Designing a nanobody against a Kytococcus PKD domain-containing protein

The target is a PKD domain-containing protein from Kytococcus, or possibly one domain of it. Its binding site spans a helix, nearby strands and the surrounding loops.

Target sequence: MCTEAEIKCDTAPGDGPWMVIARRELLTEDDSVQSTWEEIGSTCFPEAIPGRSGQVADARIAKAFTVTKFALPVPATDPPRADPLVNKPVYFTTDFAEAGYESGEIRTIPPGQMLGRDLKIVPELKNITYDYGDGTTHGPTTNTGAPYPDGTITHTYETTDPVQPRITATYTGRYSLDGGPWRPLGIDVEVTGNPITLTPTEYTTELVQPPT

Starting nanobody: QVQLQESGGGLVQPGSSLRLSCAASGFTFSDYFMHWVRQAPGKGPEWVSIISSDNNAKNYATSVKGRFSISRDNPSKTLYLQMNSLRPEDSAVYYCARDRYPDGEFGLDGDDIDYRGQGTQVTVSS

Backbone model:
Amino acid sequence: MCTEAEIKCDTAPGDGPWMVIARRELLTEDDSVQSTWEEIGSTCFPEAIPGRSGQVADARIAKAFTVTKFALPVPATDPPRADPLVNKPVYFTTDFAEAGYESGEIRTIPPGQMLGRDLKIVPELKNITYDYGDGTTHGPTTNTGAPYPDGTITHTYETTDPVQPRITATYTGRYSLDGGPWRPLGIDVEVTGNPITLTPTEYTTELVQPPT
Amino acid sequence: QVQLQESGGGLVQPGSSLRLSCAASGFTFSDYFMHWVRQAPGKGPEWVSIISSDNNAKNYATSVKGRFSISRDNPSKTLYLQMNSLRPEDSAVYYCARDRYPDGEFGLDGDDIDYRGQGTQVTVSS
């Protein structure tokens, strides 16, 4: 135990031995029947354990939010073609992937990752930025776009070089600890979706003499 | 066996830009979230930024948000920090650091870093 803890903590910031944190459930009101001990985590900072420091550090809550798999923004275009015409507007819209946590979707963090605490987080979409793939961007904006004719998120490509447009979403959010009141996280996470590929194209027109 | 080697630091004037690089070896780089941490003389370490293993999610300390940009190239096992509009208070040794916990997990403490490099010095002065 102690030797392994020293090795694990030598390469990371910390001032304590590696320790195993365990808990058990009390199954009767008088505590006479108890579950077996369950290992819920380990730490190089034993002073952060509840009852030693008395508080969960805001950094752990911020980390839980940062590592959340948010729904990725997905660009869509009108016209819905991979070969838009050069010098004609392309209308962009933002969709979100089905996988991942969307704005308003509660994530419950397992107690084993929060010193036995019940943490819930809820992402909130703050803004988006369109990267058109040619060195130009638009945003931050809350405008998720619309197709022709009403959309205002438009971009015109002037060359036939392939481009990889993509969208970055900024999520903020709130958290609730132990069923308590929801509080702002005070941090943002940027999430960049996968690009699409567009290859702008040119028309070639020919003047055909009418038959005589 | 895990190695992290930072480069790209230097002495620059306020308002300048620098790009830091971190070459990683001895582990599967694409499995790990990565951090930048900095430490000024006489101060404790300050977390700067985190990036997800798949390059899709990023977060920054309030003091650098809007000026710094974290990125990674998983094929070349390289982490980057683009630093723009540098200020004297950005002067520090900058460390590339590996997050201890893979994908979606985190520890019970505030120390989620298991390995860091030797650091690269950034000095911003007129």
């Amino acid at each position: 135990m102690c030797t392994e803890a020293e090795i694990k903590c030598d390469t990371a910031p910390g001032d304590g031995p590696w320790m195993v944190i365990a808990r058990r459930e009390l199954l009767t009101e008088d505590d006479s029947v108890q579950s077996t001990w369950e290992e819920i985590g380990s730490t190089c900072f034993p002073e952060a354990i509840p009852g030693r420091s008395g508080q969960v550090a805001d950094a752990r809550i911020a980390k839980a939010f940062t590592v959340t798999k948010f729904a990725l923004p997905v660009p869509a275009t009108d016209p819905p073609r991979a070969d838009p015409l050069v010098n004609k507007p392309v209308y962009f819209t933002t969709d979100f992937a089905e996988a991942g946590y969307e704005s308003g979707e509660i994530r419950t963090i397992p107690p084993g990752q929060m010193l036995g605490r019940d943490l819930k987080i809820v992402p909130e979409l703050k803004n988006i930025t369109y990267d058109y793939g040619d060195g130009t961007t638009h945003g931050p904006t809350t405008n998720t776009g619309a197709p022709y004719p009403d959309g205002t998120i438009t971009h015109t490509y002037e060359t036939t070089d392939p481009v990889q447009p993509r969208i970055t979403a900024t999520y903020t959010g709130r958290y609730s600890l132990d069923g308590g009141p929801w509080r702002p996280l005070g941090i943002d996470v940027e999430v960049t979706g996968n690009p699409i590929t567009l290859t702008p194209t040119e028309y070639t027109t020919e003047l055909v003499q009418p038959p005589t | 066996q895990v190695q992290l080697q930072e480069s790209g630091g230097g002495l620059v004037q306020p308002g300048s830009s620098l790009r830091l690089s971190c070459a990683a070896s001895g582990f599967t780089f694409s499995d790990y979230f990565m951090h930048w941490v900095r430490q000024a003389p006489g101060k404790g370490p300050e977390w700067v930024s985190i990036i997800s293993s798949d390059n899709n999610a990023k977060n920054y300390a309030t003091s650098v948000k809007g000026r710094f940009s974290i990125s990674r190239d998983n094929p070349s096992k390289t982490l980057y920090l683009q630093m723009n509009s540098l200020r004297p208070e950005d002067s520090a040794v900058y460390y590339c650091a590996r997050d201890r916990y893979p994908d979606g997990e985190f520890g019970l403490d505030g120390d989620d870093i298991d390995y860091r490099g030797q650091g690269t010095q950034v000095t911003v002065s007129s």

Residues are numbered sequentially along each chain, not by an antibody scheme. All structures and binding effects here are computed predictions, not experimental results.

1. Would D103I/G110N help or hurt the interaction? It is predicted to hurt. In the starting CDR3 loop, Asp103 forms a salt bridge with target Lys69, and Gly110 grazes target Arg60. Isoleucine cannot keep that bridge, but the variant has no reliable modelled pose, and neither change can be blamed alone. We keep the starting design.

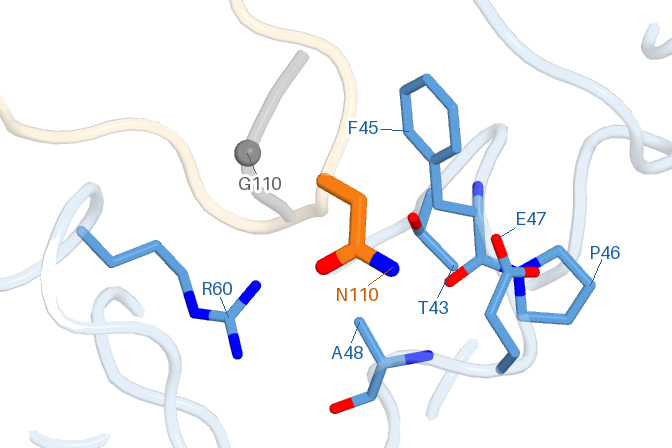
G110N laid onto the earlier pose, with the old residue gray, the new one orange, and target residues including Phe45, Glu47 and Arg60 blue. The close-ups each come from a single predicted structure, whose polar contacts are dashed; the discussion ignores those that don't recur across predictions.

2. If we make F33A/I50E, do we lose affinity? No, predicted affinity is about the same. In CDR1, alanine loses the contact of Phe33 with target Val67. In CDR2, Glu50 trades packing against target Lys63 and Thr66 for a salt bridge to Lys63. Gain and loss may cancel, and neither change is carried forward.

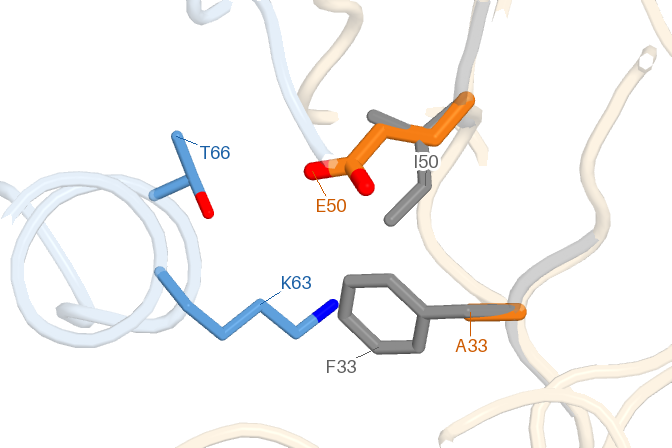
I50E and F33A near target Lys63 and Thr66, with the old binder laid onto the new pose.

3. Does F33H/L108W raise, lower or preserve binding? It raises predicted binding, and becomes the best design so far. Binder His33 still rests on target Val67. Binder Trp108 keeps target Gln113 and Met114, leaves Leu115, and reaches Phe45 and Arg60, adding a backbone hydrogen bond to the latter. The larger ring may fill this surface better, though either change could be responsible.

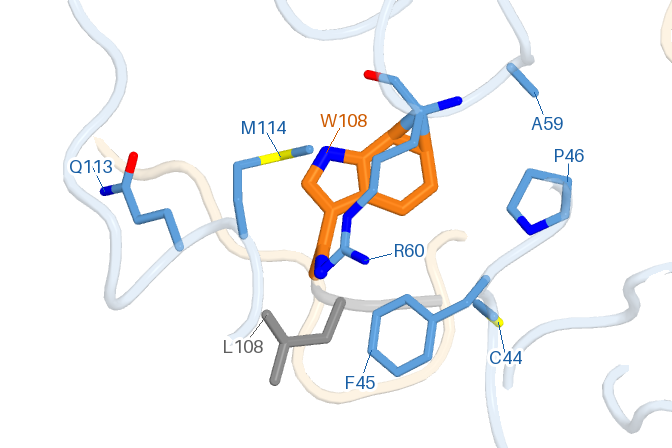
L108W near target Phe45, Arg60, Gln113 and Met114, with the old binder laid onto the new pose.

4. Would N56I/D114N help or hurt? It hurts predicted binding and is set aside. Binder Ile56 retains contact with target Leu72 and backbone pairing with Thr192, but cannot make asparagine's additional hydrogen bond to that backbone. This loss may outweigh the new contacts of binder Asn114 with target Trp18 and Ser42, although the two effects are not separated.

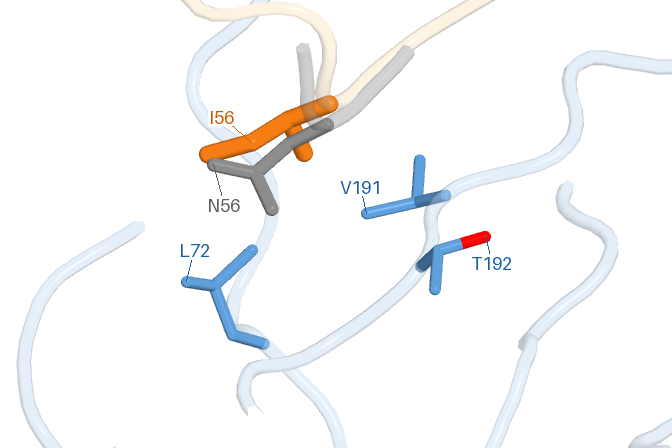
N56I beside target Leu72, Val191 and Thr192.

5. If we make Y101N/G110K, do we lose affinity? Yes, predicted affinity falls, so we keep neither. Binder Tyr101 and Gly110 only brush target Lys63 and Cys44, respectively, and the variant cannot be placed with confidence. The contacts leave the loss unexplained.

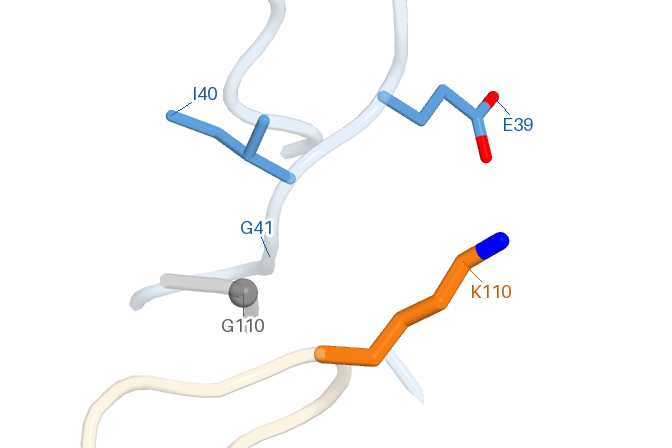
G110K beside target Glu39, Ile40 and Gly41.

6. Does N56H/F106H strengthen, weaken or preserve binding? It strengthens modelled binding, and both changes carry forward. Binder His56 keeps asparagine's contacts with target Leu72 and Thr192. Binder His106 largely gives up phenylalanine's packing against target Ala64, Ile109, Gln113 and Met114. The pose shifts, but these contacts do not account for the gain.

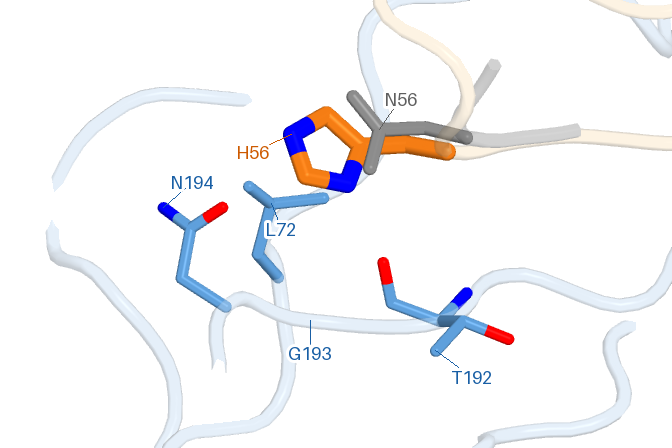
N56H beside target Leu72, Thr192, Gly193 and Asn194.

7. Would the reversal H56N help or hurt? It hurts predicted binding greatly, so binder His56 stays. Both residues touch target Leu72 and make the same hydrogen bonds to Thr192; perhaps the ring fits more snugly. This single change points to His56 as the source of the previous gain.

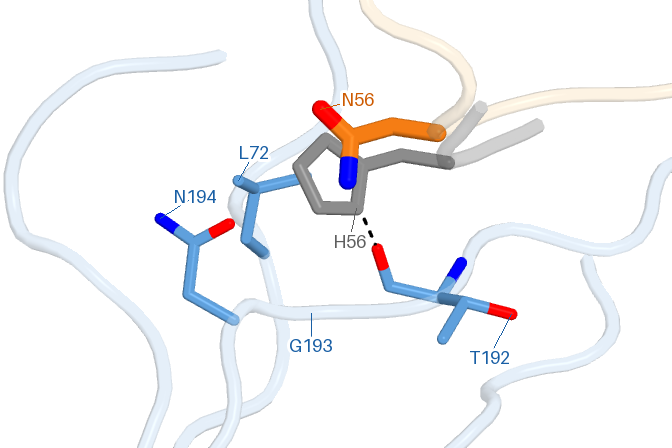
H56N beside target Leu72, Thr192, Gly193 and Asn194.

8. If we make H33F, do we lose affinity? Yes, predicted affinity falls sharply, and binder His33 stays. Either ring lies against target Val67, but with phenylalanine the pose shifts and binder Asp54 loses its salt bridge to target Lys69. The smaller, more polar histidine may support a pose that allows this bridge.

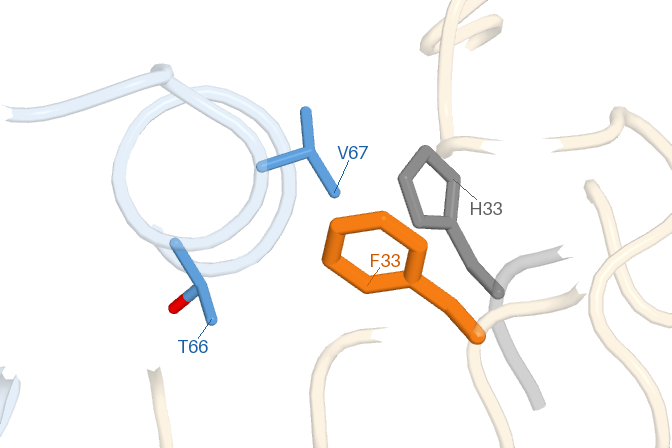
H33F beside target Thr66 and Val67.

9. Does A57G/D99I raise, lower or preserve binding? It lowers predicted binding substantially and is dropped. Binder Ile99 loses aspartate's salt bridge to target Lys63, while Gly57, like alanine, only skims the target strand around Glu190. The lost charge pair is a plausible cause, though glycine may also loosen CDR2.

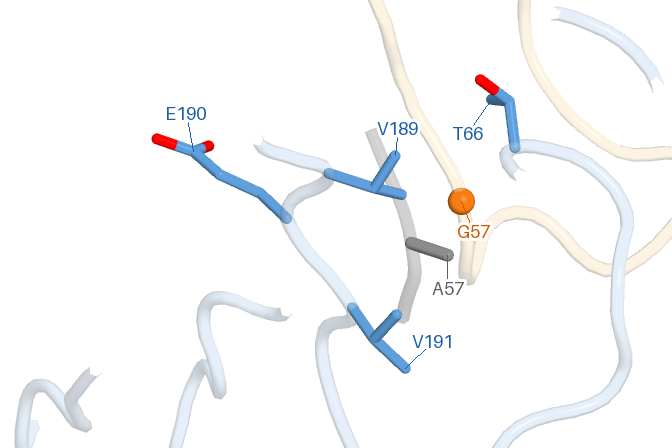
A57G beside target Thr66, Val189, Glu190 and Val191.

10. Would K58R help or hurt the interaction? It is predicted to help, giving the best design so far. Binder Arg58 preserves the backbone pairing with target Glu190 and adds a hydrogen bond to Thr192. Arginine keeps the positive charge, and its longer reach and extra donors probably suit this polar strand.

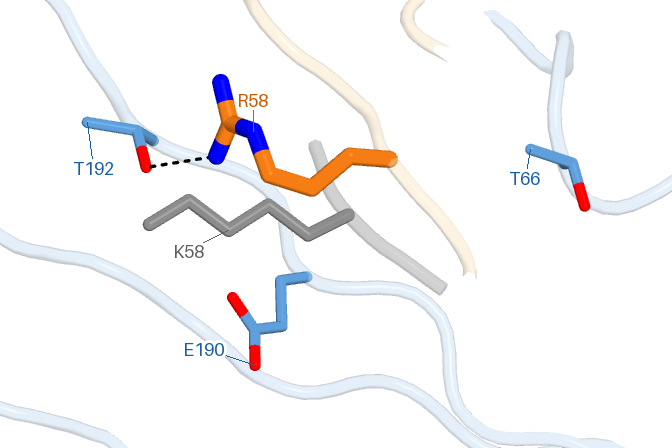
K58R beside target Thr66, Glu190 and Thr192.

11. If we make W108H, do we lose affinity? No, predicted affinity is roughly kept. At this stage, either binder residue touches target Gln113 and hydrogen-bonds through its backbone to target Arg60, which may explain why a smaller ring suffices. With no clear gain, Trp108 stays.

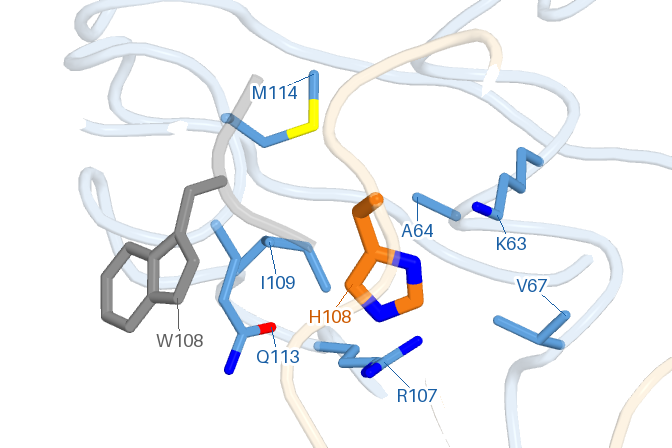
W108H near target Lys63, Ala64, Gln113 and Met114, with the old binder laid onto the new pose.

12. Does R58Y/G104R strengthen, weaken or preserve binding? It weakens computed binding and is not kept. Binder Tyr58 still bonds to target Glu190 and Thr192 and even adds contact with Glu190, while binder position 104 has no stable partner before or after. The contacts do not explain the decline; losing a positive charge near Glu190, or glycine's flexibility, might.

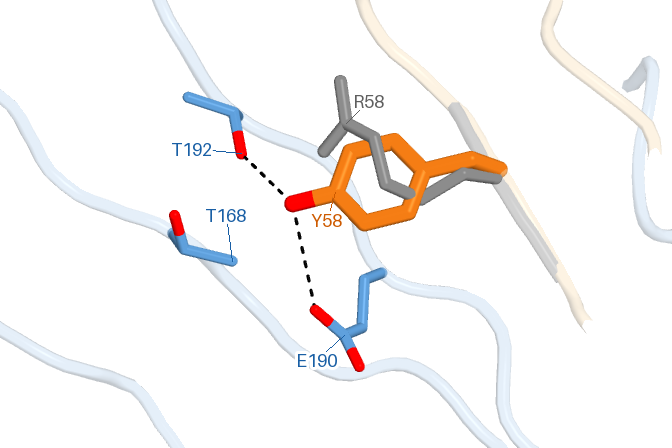
R58Y beside target Thr168, Glu190 and Thr192.

13. Would R58F/D111K help or hurt? It hurts predicted binding badly, and we drop both. Binder Phe58 keeps the backbone pairing with target Glu190 but loses the bond to Thr192. Binder Lys111 forfeits aspartate's hydrogen bonds with target Ser42 and its contact with Gly41. Either loss could contribute.

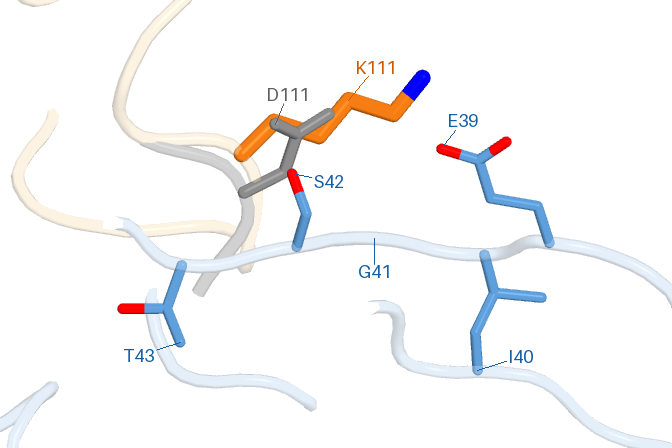
D111K beside target Glu39, Gly41, Ser42 and Thr43.

14. If we make H106L, do we lose affinity? No, we gain predicted affinity, and the change is kept. Where binder His106 only grazes target Gln113, leucine settles against Ala64, Ile109 and Gln113. A nonpolar side chain appears to suit this largely hydrophobic patch.

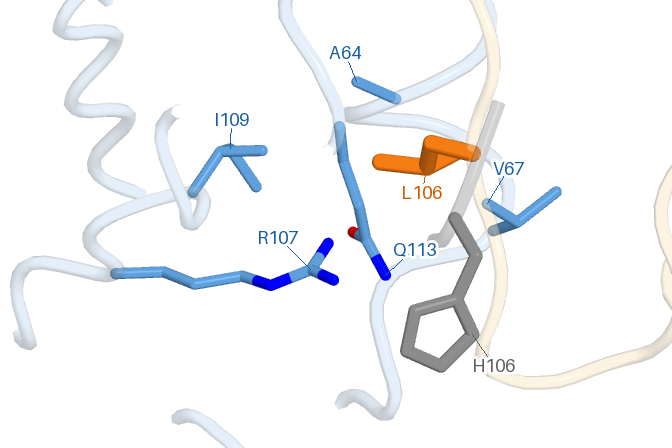
H106L beside target Ala64, Val67, Ile109 and Gln113.

15. Does N59M/D111N raise, lower or preserve binding? It roughly preserves predicted binding. Binder Met59 turns glancing contacts with target Thr66 and Ile187 into closer packing, while binder position 111 now sits only lightly on the target with either residue. The added packing brings no clear net benefit, so neither change is adopted.

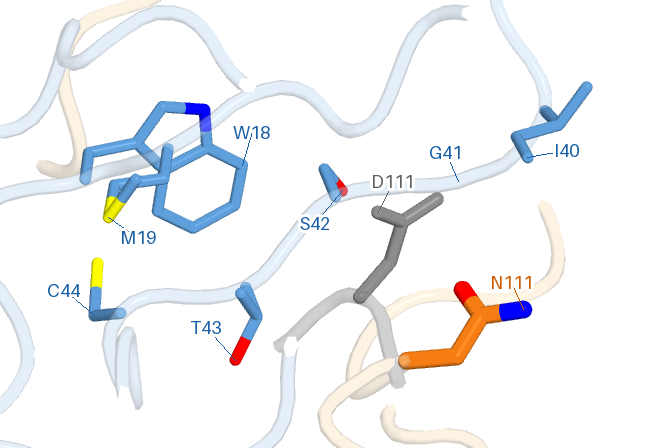
D111N beside target Ser42, Thr43 and Cys44.

The best design overall is variant 14. It carries F33H/N56H/K58R/F106L/L108W and is predicted to bind far better than the start, with a confidently modelled interface.

Final sequence: QVQLQESGGGLVQPGSSLRLSCAASGFTFSDYHMHWVRQAPGKGPEWVSIISSDNHARNYATSVKGRFSISRDNPSKTLYLQMNSLRPEDSAVYYCARDRYPDGELGWDGDDIDYRGQGTQVTVSS

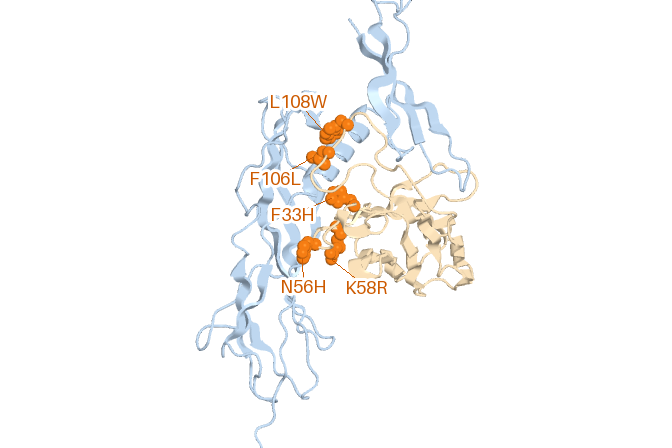
The final complex, with the target pale blue, the binder pale orange, and side chains that differ from the start as orange spheres.

What does this target want from a binder? Along its Glu190 to Thr192 strand, the predictions favor backbone pairing with CDR2, reinforced by side chains that can hydrogen-bond: histidine at binder position 56 and arginine at 58. Against target Val67 they favor histidine at 33. In CDR3, they favor nonpolar leucine at 106, facing target Ala64 and Ile109, and accept either tryptophan or histidine at 108. Acidic binder residues meet the target's lysines, Asp99 and Asp112 pairing with Lys63, and Asp54 and Asp103 with Lys69.

The predictions argue most clearly against Asn56 and Phe33 in the binder. Less certainly, since these changes come in pairs, they discourage hydrophobic replacements for Asp99 or Asp103, isoleucine at 56, aromatic rings at 58, larger residues in place of Gly110, and lysine at 111.